How can a small protein grip a surface where aromatic rings lie among charged side chains? The rings favor burial, while the charges need partners to compensate for any water they lose. That was the problem posed by our target, an N-acetyltransferase domain-containing protein from Thermoprotei.

The target sequence: MESLEEDSSSLLKVRVRIATPTDKLAVVRILRKSFTGSYRYWSIRDMDETLVLVAELGNRVVGVAEVYTSFVEGYGKVGVVYFLAVDREYRGMGIGRTLVLEAEKLFKRERCLYSAASTVASNTASQRLFRSLGYSLFTRENRVYWDLVDALSAYEDDVVMAKKL

The starting minibinder, 69 residues long: SFRPPEWSDDDFAFFERLLSAARAHGGNLAVALNLLAANAPRFPPQIVEITALRLRSYLRRDERRRRAQ

Folding the sequences together gives this model.
Amino acid sequence: MESLEEDSSSLLKVRVRIATPTDKLAVVRILRKSFTGSYRYWSIRDMDETLVLVAELGNRVVGVAEVYTSFVEGYGKVGVVYFLAVDREYRGMGIGRTLVLEAEKLFKRERCLYSAASTVASNTASQRLFRSLGYSLFTRENRVYWDLVDALSAYEDDVVMAKKL
Amino acid sequence: SFRPPEWSDDDFAFFERLLSAARAHGGNLAVALNLLAANAPRFPPQIVEITALRLRSYLRRDERRRRAQ
Repeated sequence: MESLEEDSSSLLKVRVRIATPTDKLAVVRILRKSFTGSYRYWSIRDMDETLVLVAELGNRVVGVAEVYTSFVEGYGKVGVVYFLAVDREYRGMGIGRTLVLEAEKLFKRERCLYSAASTVASNTASQRLFRSLGYSLFTRENRVYWDLVDALSAYEDDVVMAKKL
Repeated sequence: SFRPPEWSDDDFAFFERLLSAARAHGGNLAVALNLLAANAPRFPPQIVEITALRLRSYLRRDERRRRAQ
């Protein structure tokens, strides 16, 4: 019997873990390349204010998620995917999806009722990713946007993405 | 679509001073908001508004962190 050869994605498995101090330079490099302006500032500044998850491929950090939880009246405990960034050379490999799914597992363990994130209208890749994971999208004409904007620190964003866990 | 404001280095530095001032006074948001109001004419209105919202968010996080310890 001939064994089937595993594809390259099976041999190069993405692993998600909590960042350690030795990851700082790699994380900052990804954030600086992924964001500009105020988003670059807040994403780097808030590494000390959030739980930082890293995605590894082999021994290389290739993705970052900054997450936290917040209580929101009417929603209970909400898990927030505050910033999400994937090394540009490693995009299209499901790394962002993996980071969000691992964040959701953590939010469930923390007894969050919802997972939420936000972005700008022009970031269609982020919107497609979250929609594919079952998130509903809300703009400023929807009350859900206003209910969540403060908890998400989404003061500069147009779109809130939320999912009941 | 809403367009985010352009933040200058001075805007970020001012935020850090306001947050530091509030933290030095037991996380008192009113301390930071009084300093923000006194300096508001020096900054774009949208920056002032977002700064106030962010100050509240950070100080709320500080309070939760202190209570968890």

All structures here were modeled, so every effect on binding is a prediction, not a measurement. Each mutant was made from the baseline, the best design up to that point, and replacements always refer to the binder.

## Mutant 1

We begin with F15->Y + R54->M. Both original residues, from helices 1 and 3 respectively, rested against target W42, and R54 also touched target Y155 and hydrogen-bonded to Y82. The mutant ranked far worse and could not be placed reliably. Methionine cannot reproduce arginine's hydrogen bonding, which may have contributed.

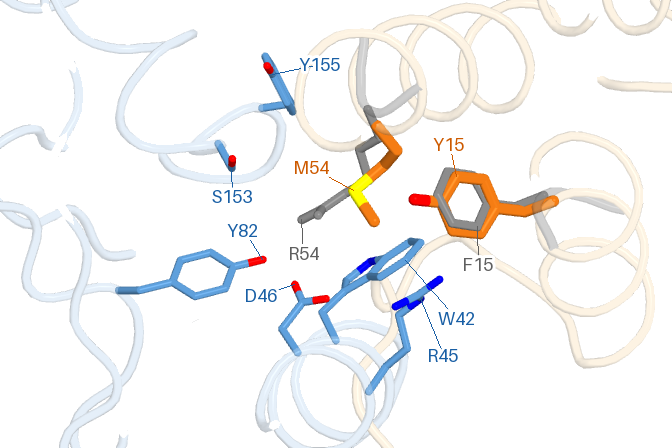
R54->M + F15->Y on the baseline pose near target W42, Y82 and Y155, with old side chains gray, new ones orange and target residues blue. Throughout, dashed lines are the polar contacts of just the one model drawn; the text follows the consensus of the predictions, so the two can differ.

## Mutant 2

Next came W7->I + L53->F + R60->L + R61->F. On the target, loop residue W7 had contacted S38, W42 and E156, while in helix 3, L53 met Y155, R60 paired with D150 and R61 grazed S153. Binding was predicted to be severely impaired. The binder adopted a different pose, with F53 against a patch around target Y68, F61 against target F71, and no lasting contacts for I7 or L60. The added hydrophobic surface may have favored this rearrangement.

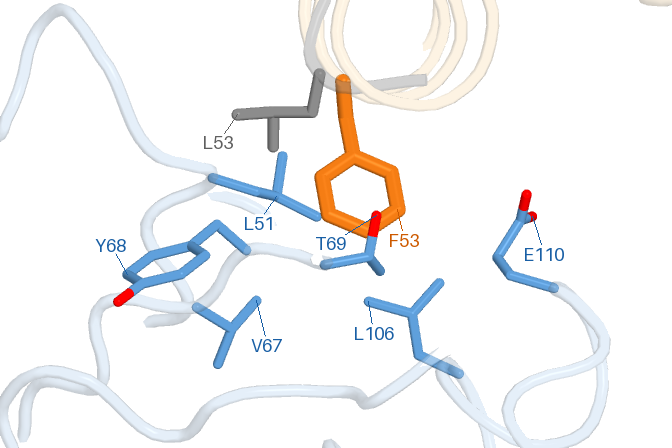
L53->F near target L51, V67, Y68 and L106, with the old binder laid onto the new pose.

## Mutant 3

In F2->R + P5->F + E49->L + Y58->R, F2 had touched target R140, P5 had brushed target E156, and binder E49 had no stable partner. Y58, in helix 3, had hydrogen-bonded to target D46 and leaned on target E49. This ranked far worse, with no dependable pose. Placing arginine beside target R140 may have introduced repulsion.

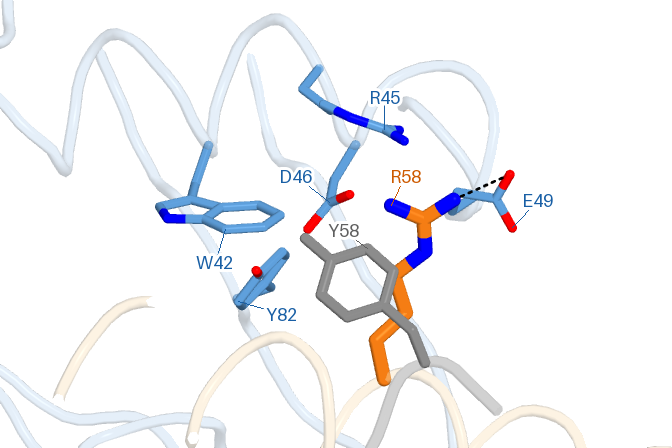
Y58->R beside target D46, E49 and Y82.

## Mutant 4

P5->R + R54->V altered a peripheral loop proline and the arginine that reached target W42, Y82 and Y155. The result was expected to be a much weaker binder, and its placement was uncertain. Valine was probably too short to span those rings, though losing proline could also have loosened the loop.

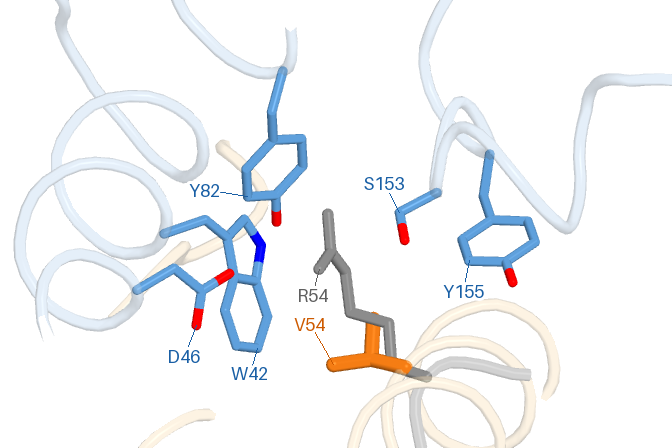
R54->V on the baseline pose, near target W42, Y82 and Y155.

## Mutant 5

Now consider F2->Y + F12->Y + Q46->R + Y58->K. F2 had met target R140, F12 in helix 1 had covered target S38, Y41 and W42, and Y58 had engaged target D46 and E49. Q46 had no regular contact. The mutant ranked far worse, without a clear pose. Lysine's charge suited the nearby acids, but perhaps could not substitute for a ring.

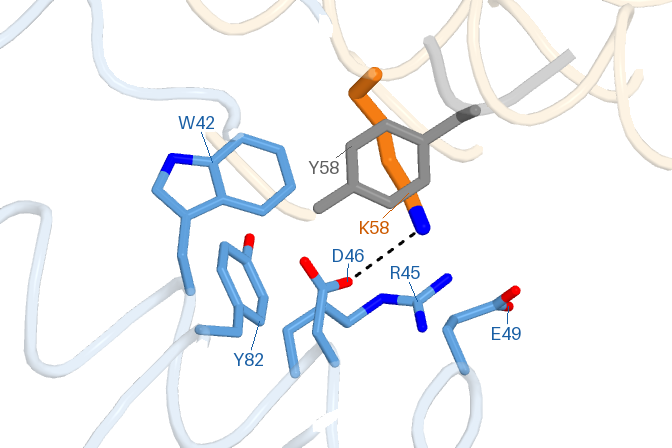
Y58->K near target D46, E49 and Y82.

## Mutant 6

R23->K + Y58->K changed two neighbors of target E49: the helix 1 arginine that formed a salt bridge with it, close to target R45, and the tyrosine lying against it. The pair was predicted to impair binding greatly. No reliable pose emerged, suggesting that positive charge alone did not satisfy this acidic patch.

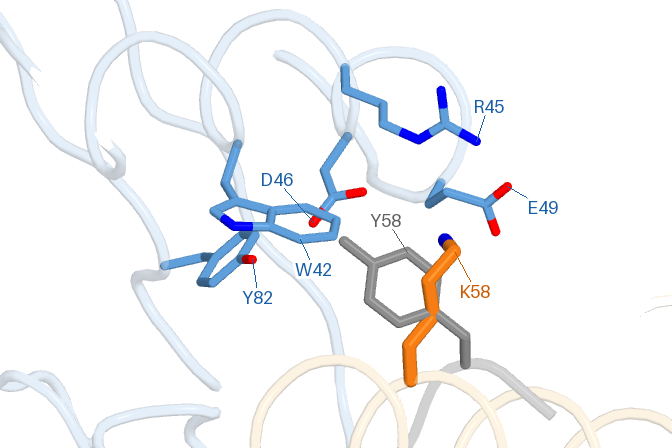
Y58->K with target R45, D46 and E49.

## Mutant 7

With P4->L + F12->Y + R23->A + R61->K, the target contacts involved were E156 for P4, the W42 patch for F12, E49 for R23 and, faintly, S153 for R61. This ranked far worse and left the geometry unresolved. Alanine could not keep the salt bridge, and a hydroxyl at position 12 may have been hard to bury.

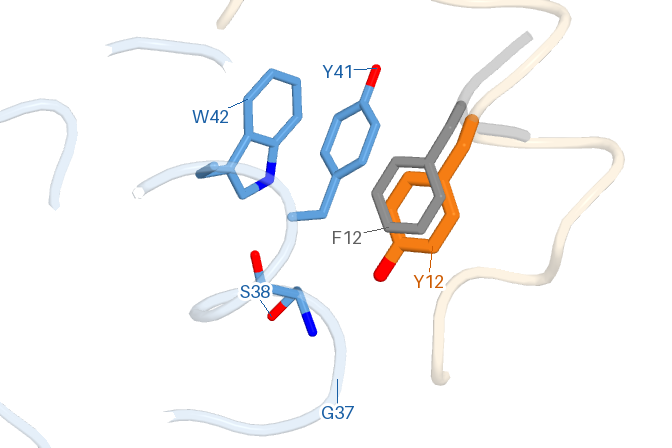
F12->Y beside target S38, Y41 and W42.

## Mutant 8

F2->Q + L19->N replaced the ring on target R140 and a helix 1 leucine that skimmed target R45. A much weaker binder was expected, with no trustworthy placement. Both replacements traded hydrophobic groups for amides, plausibly costing packing at the interface or within the binder.

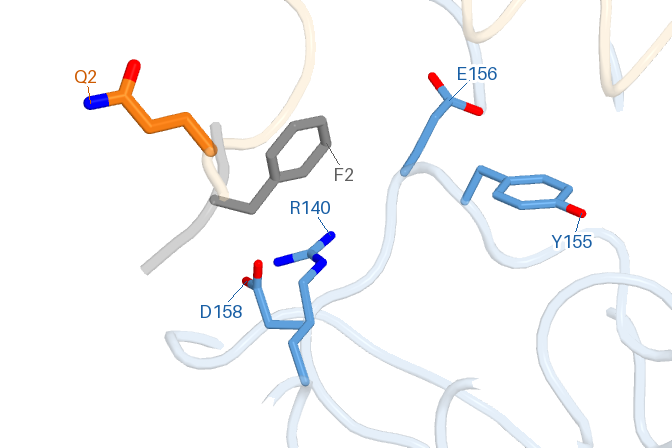
F2->Q near target R140, Y155 and E156.

## Mutant 9

F2->Y + P5->V + W7->V + F12->Y concerned the binder's N-terminal region. F2 had touched target R140, P5 had grazed target E156, and W7 and F12 had shared target S38 and W42. The mutant ranked far worse, and its pose was unsettled. Valine lacks tryptophan's broad face and the donor that bonded to target E156, a likely cost.

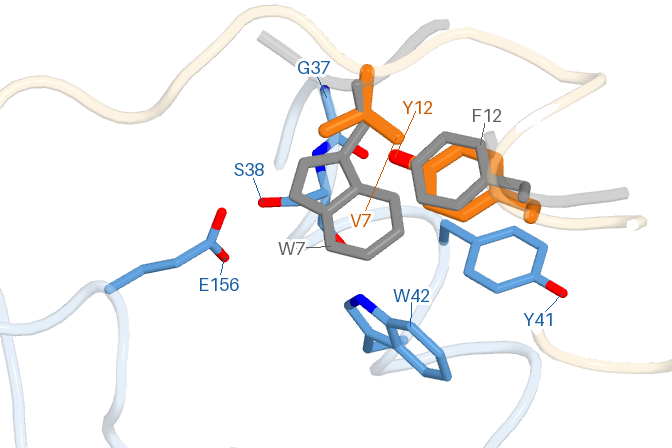
F12->Y + W7->V around target S38, Y41, W42 and E156.

## Mutant 10

S1->G + F2->Y changed the tip of the chain, where S1 had no persistent contact and F2 lay against target R140. This was predicted to improve binding and became the baseline. Y2 kept that contact, reached target E156 and hydrogen-bonded to the backbone of target Y155, while G1 stayed free. The hydroxyl offered a plausible explanation, although the two replacements were never separated.

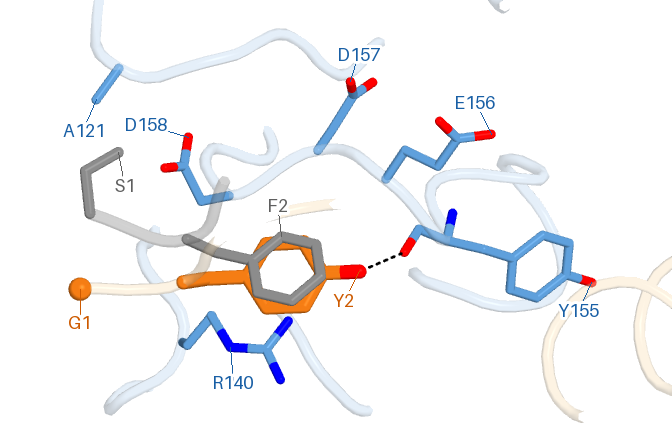
F2->Y + S1->G near target R140, Y155 and E156.

## Mutant 11

In F12->L + F15->V + E16->G + Y58->F, both original phenylalanines had contacted target W42. E16 had hydrogen-bonded to target Y41 and paired with R45, and Y58 had bonded to target D46. The mutant ranked far worse, with no convincing pose. Reduced packing, lost polar groups and a helix-destabilizing glycine could each have contributed.

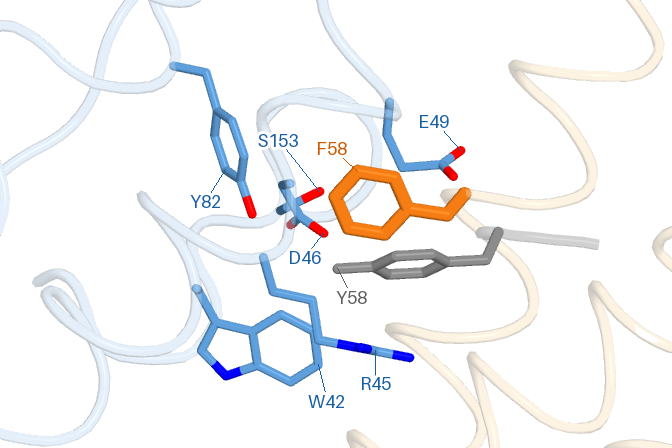
Y58->F beside target D46, E49 and Y82.

## Mutant 12

Then came F15->S + L19->E + R54->Y + S57->M. F15 and R54 had flanked target W42, with R54 also forming a salt bridge to target D46 in this baseline. L19 had lightly touched target R45, and S57 target S153 and Y155. Binding was predicted to be greatly impaired, and no pose was secure. Disrupted packing around W42 was one possible cause.

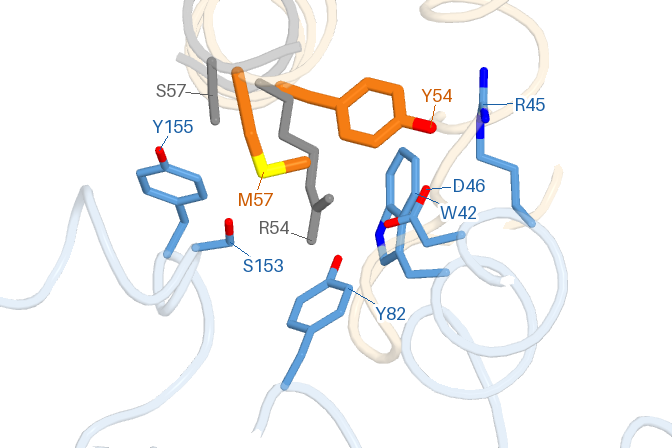
R54->Y + S57->M on the baseline pose, near target W42, D46, S153 and Y155.

## Mutant 13

P4->D + E16->Q replaced the proline against target E156 and the acid engaging target Y41 and R45. This was expected to be a far weaker binder, and its contacts could not be assigned. Aspartate may have repelled E156, while glutamine could not form the salt bridge.

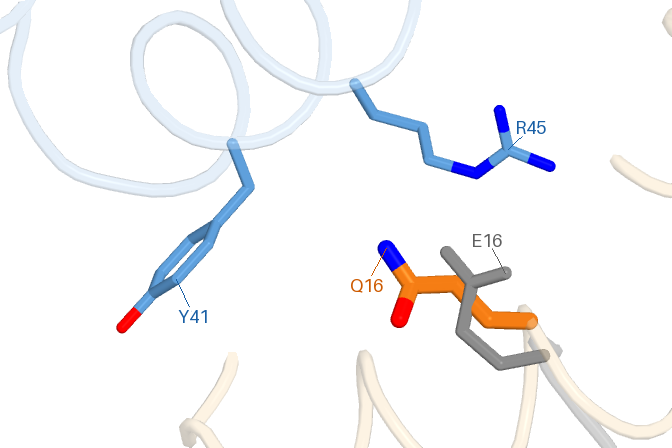
E16->Q with target Y41 and R45.

## Mutant 14

W7->Y + F15->M + L19->V + L53->M exchanged two rings on target W42, a leucine near target R45 and another on target Y155. It ranked far worse, without a well-defined pose. These positions stayed broadly hydrophobic, so shape may have mattered as well.

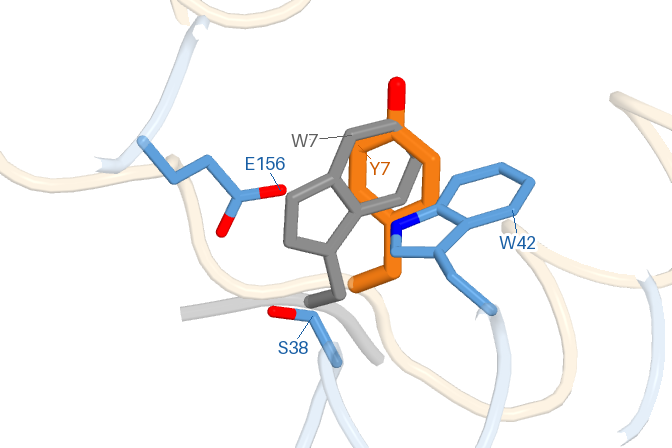
W7->Y on the baseline pose, beside target S38, W42 and E156.

## Mutant 15

In F15->M + E16->L + R23->Y + R54->M, F15 had touched target W42, and the three charged residues had paired with target R45, E49 and D46, respectively. The set was predicted to impair binding severely, leaving no credible pose. Giving up those salt bridges probably left target charges poorly compensated.

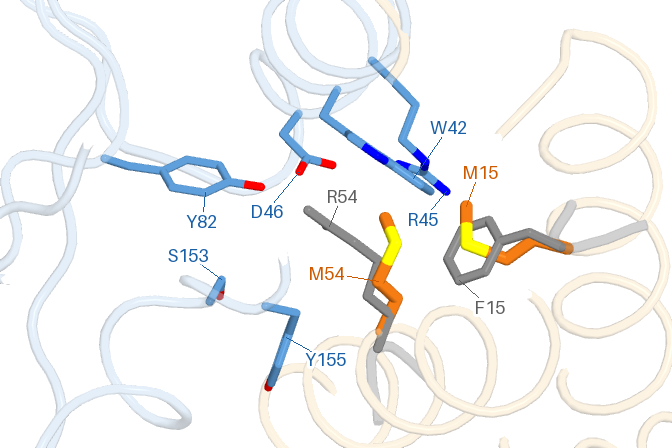
R54->M + F15->M on the baseline pose, near target W42, D46 and Y155.

## Mutant 16

E16->D + L18->A + N28->D + R64->E shortened the acid facing target Y41 and R45 and reversed a helix 3 charge that grazed target S70 and F71. Neither L18 in helix 1 nor loop residue N28 had a steady partner. The mutant ranked better and became the baseline.

D16 preserved both interactions, and E64 lay against target F71 and hydrogen-bonded to its backbone. Elsewhere, F15 reached target R45, S57 bonded to the backbone of target D150, and Y58 bonded to target Y82, while R65 lost its salt bridge to target E49. The interface may have settled more closely, but no single replacement could be credited.

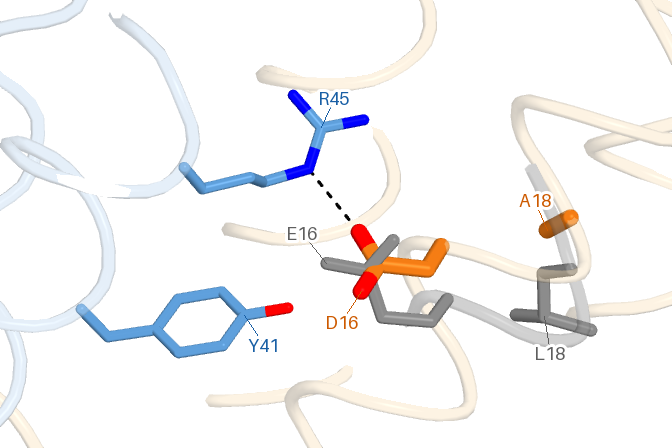
E16->D + L18->A, shown with target Y41 and R45.

## Mutant 17

R61->N + E64->Y changed the helix 3 residues resting on target Y68 and F71. This was expected to be a weaker binder. N61 hydrogen-bonded to target S70 and the A151 backbone, and Y64 spread over target T69, S70, F71 and K77. I50 also reached target E156, and S57 bonded to target S153.

However, the backbone bonds from position 64 to target F71 and from Y2 to target Y155 disappeared, as did packing of F15 on target R45 and R54 on Y155. Those losses apparently outweighed the gains.

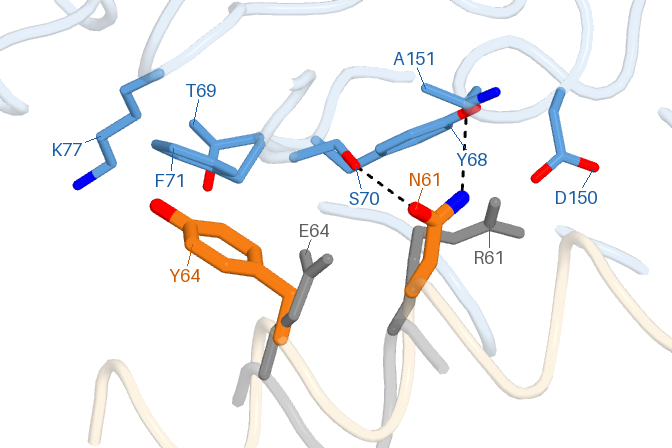
E64->Y + R61->N near target Y68, S70, F71 and A151.

## Mutant 18

W7->V + R23->K replaced the ring over target S38 and W42 and the arginine paired with target E49. The mutant ranked far worse and had no reliable placement. Since lysine retained the charge, losing the ring seemed the likelier cause, though neither replacement was tested alone.

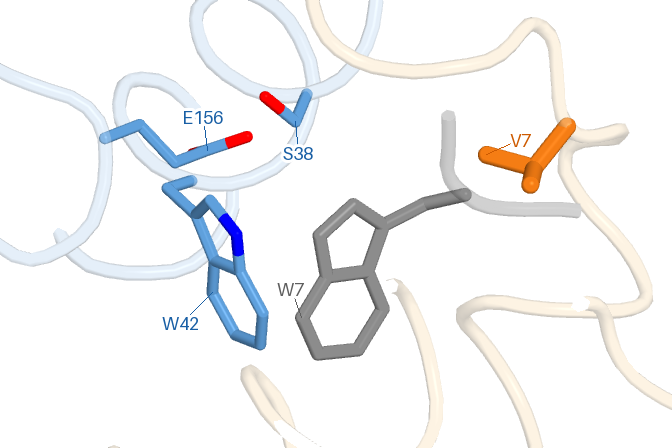
W7->V beside target S38, W42 and E156.

## What the predictions favored

The best design was mutant 16, which carried S1->G + F2->Y + E16->D + L18->A + N28->D + R64->E. It ranked far better than the start, with a confidently modeled interface.

Its sequence: GYRPPEWSDDDFAFFDRALSAARAHGGDLAVALNLLAANAPRFPPQIVEITALRLRSYLRRDEERRRAQ

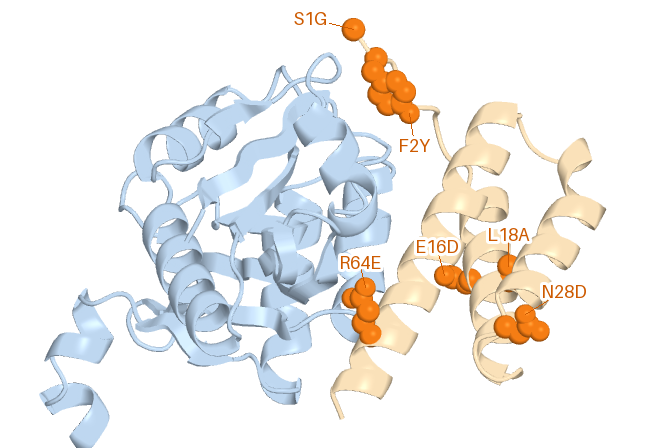
The final complex, with the target pale blue, the binder pale orange and side chains that differ from the start as orange spheres.

So what did this target want? Replacements always came in groups, so the preferences at each position remain inferences. The predictions favored binder rings W7, F12 and F15 around target W42, hydrophobic I50 and L53 on target Y155, and R54 spanning both target residues. They also favored tyrosines that combined packing with hydrogen bonding: Y2 at the target's Y155 loop, and Y58 at target D46 and Y82.

Around that center, the preferred design had P4 against target E156, an acid at position 16 for target Y41 and R45, R23 for target E49, and E64 at the backbone of target F71. The predictions argued against shrinking the central rings, neutralizing paired charges, exchanging Y58 for a positive side chain, or trading established backbone hydrogen bonds for more contact at the rim.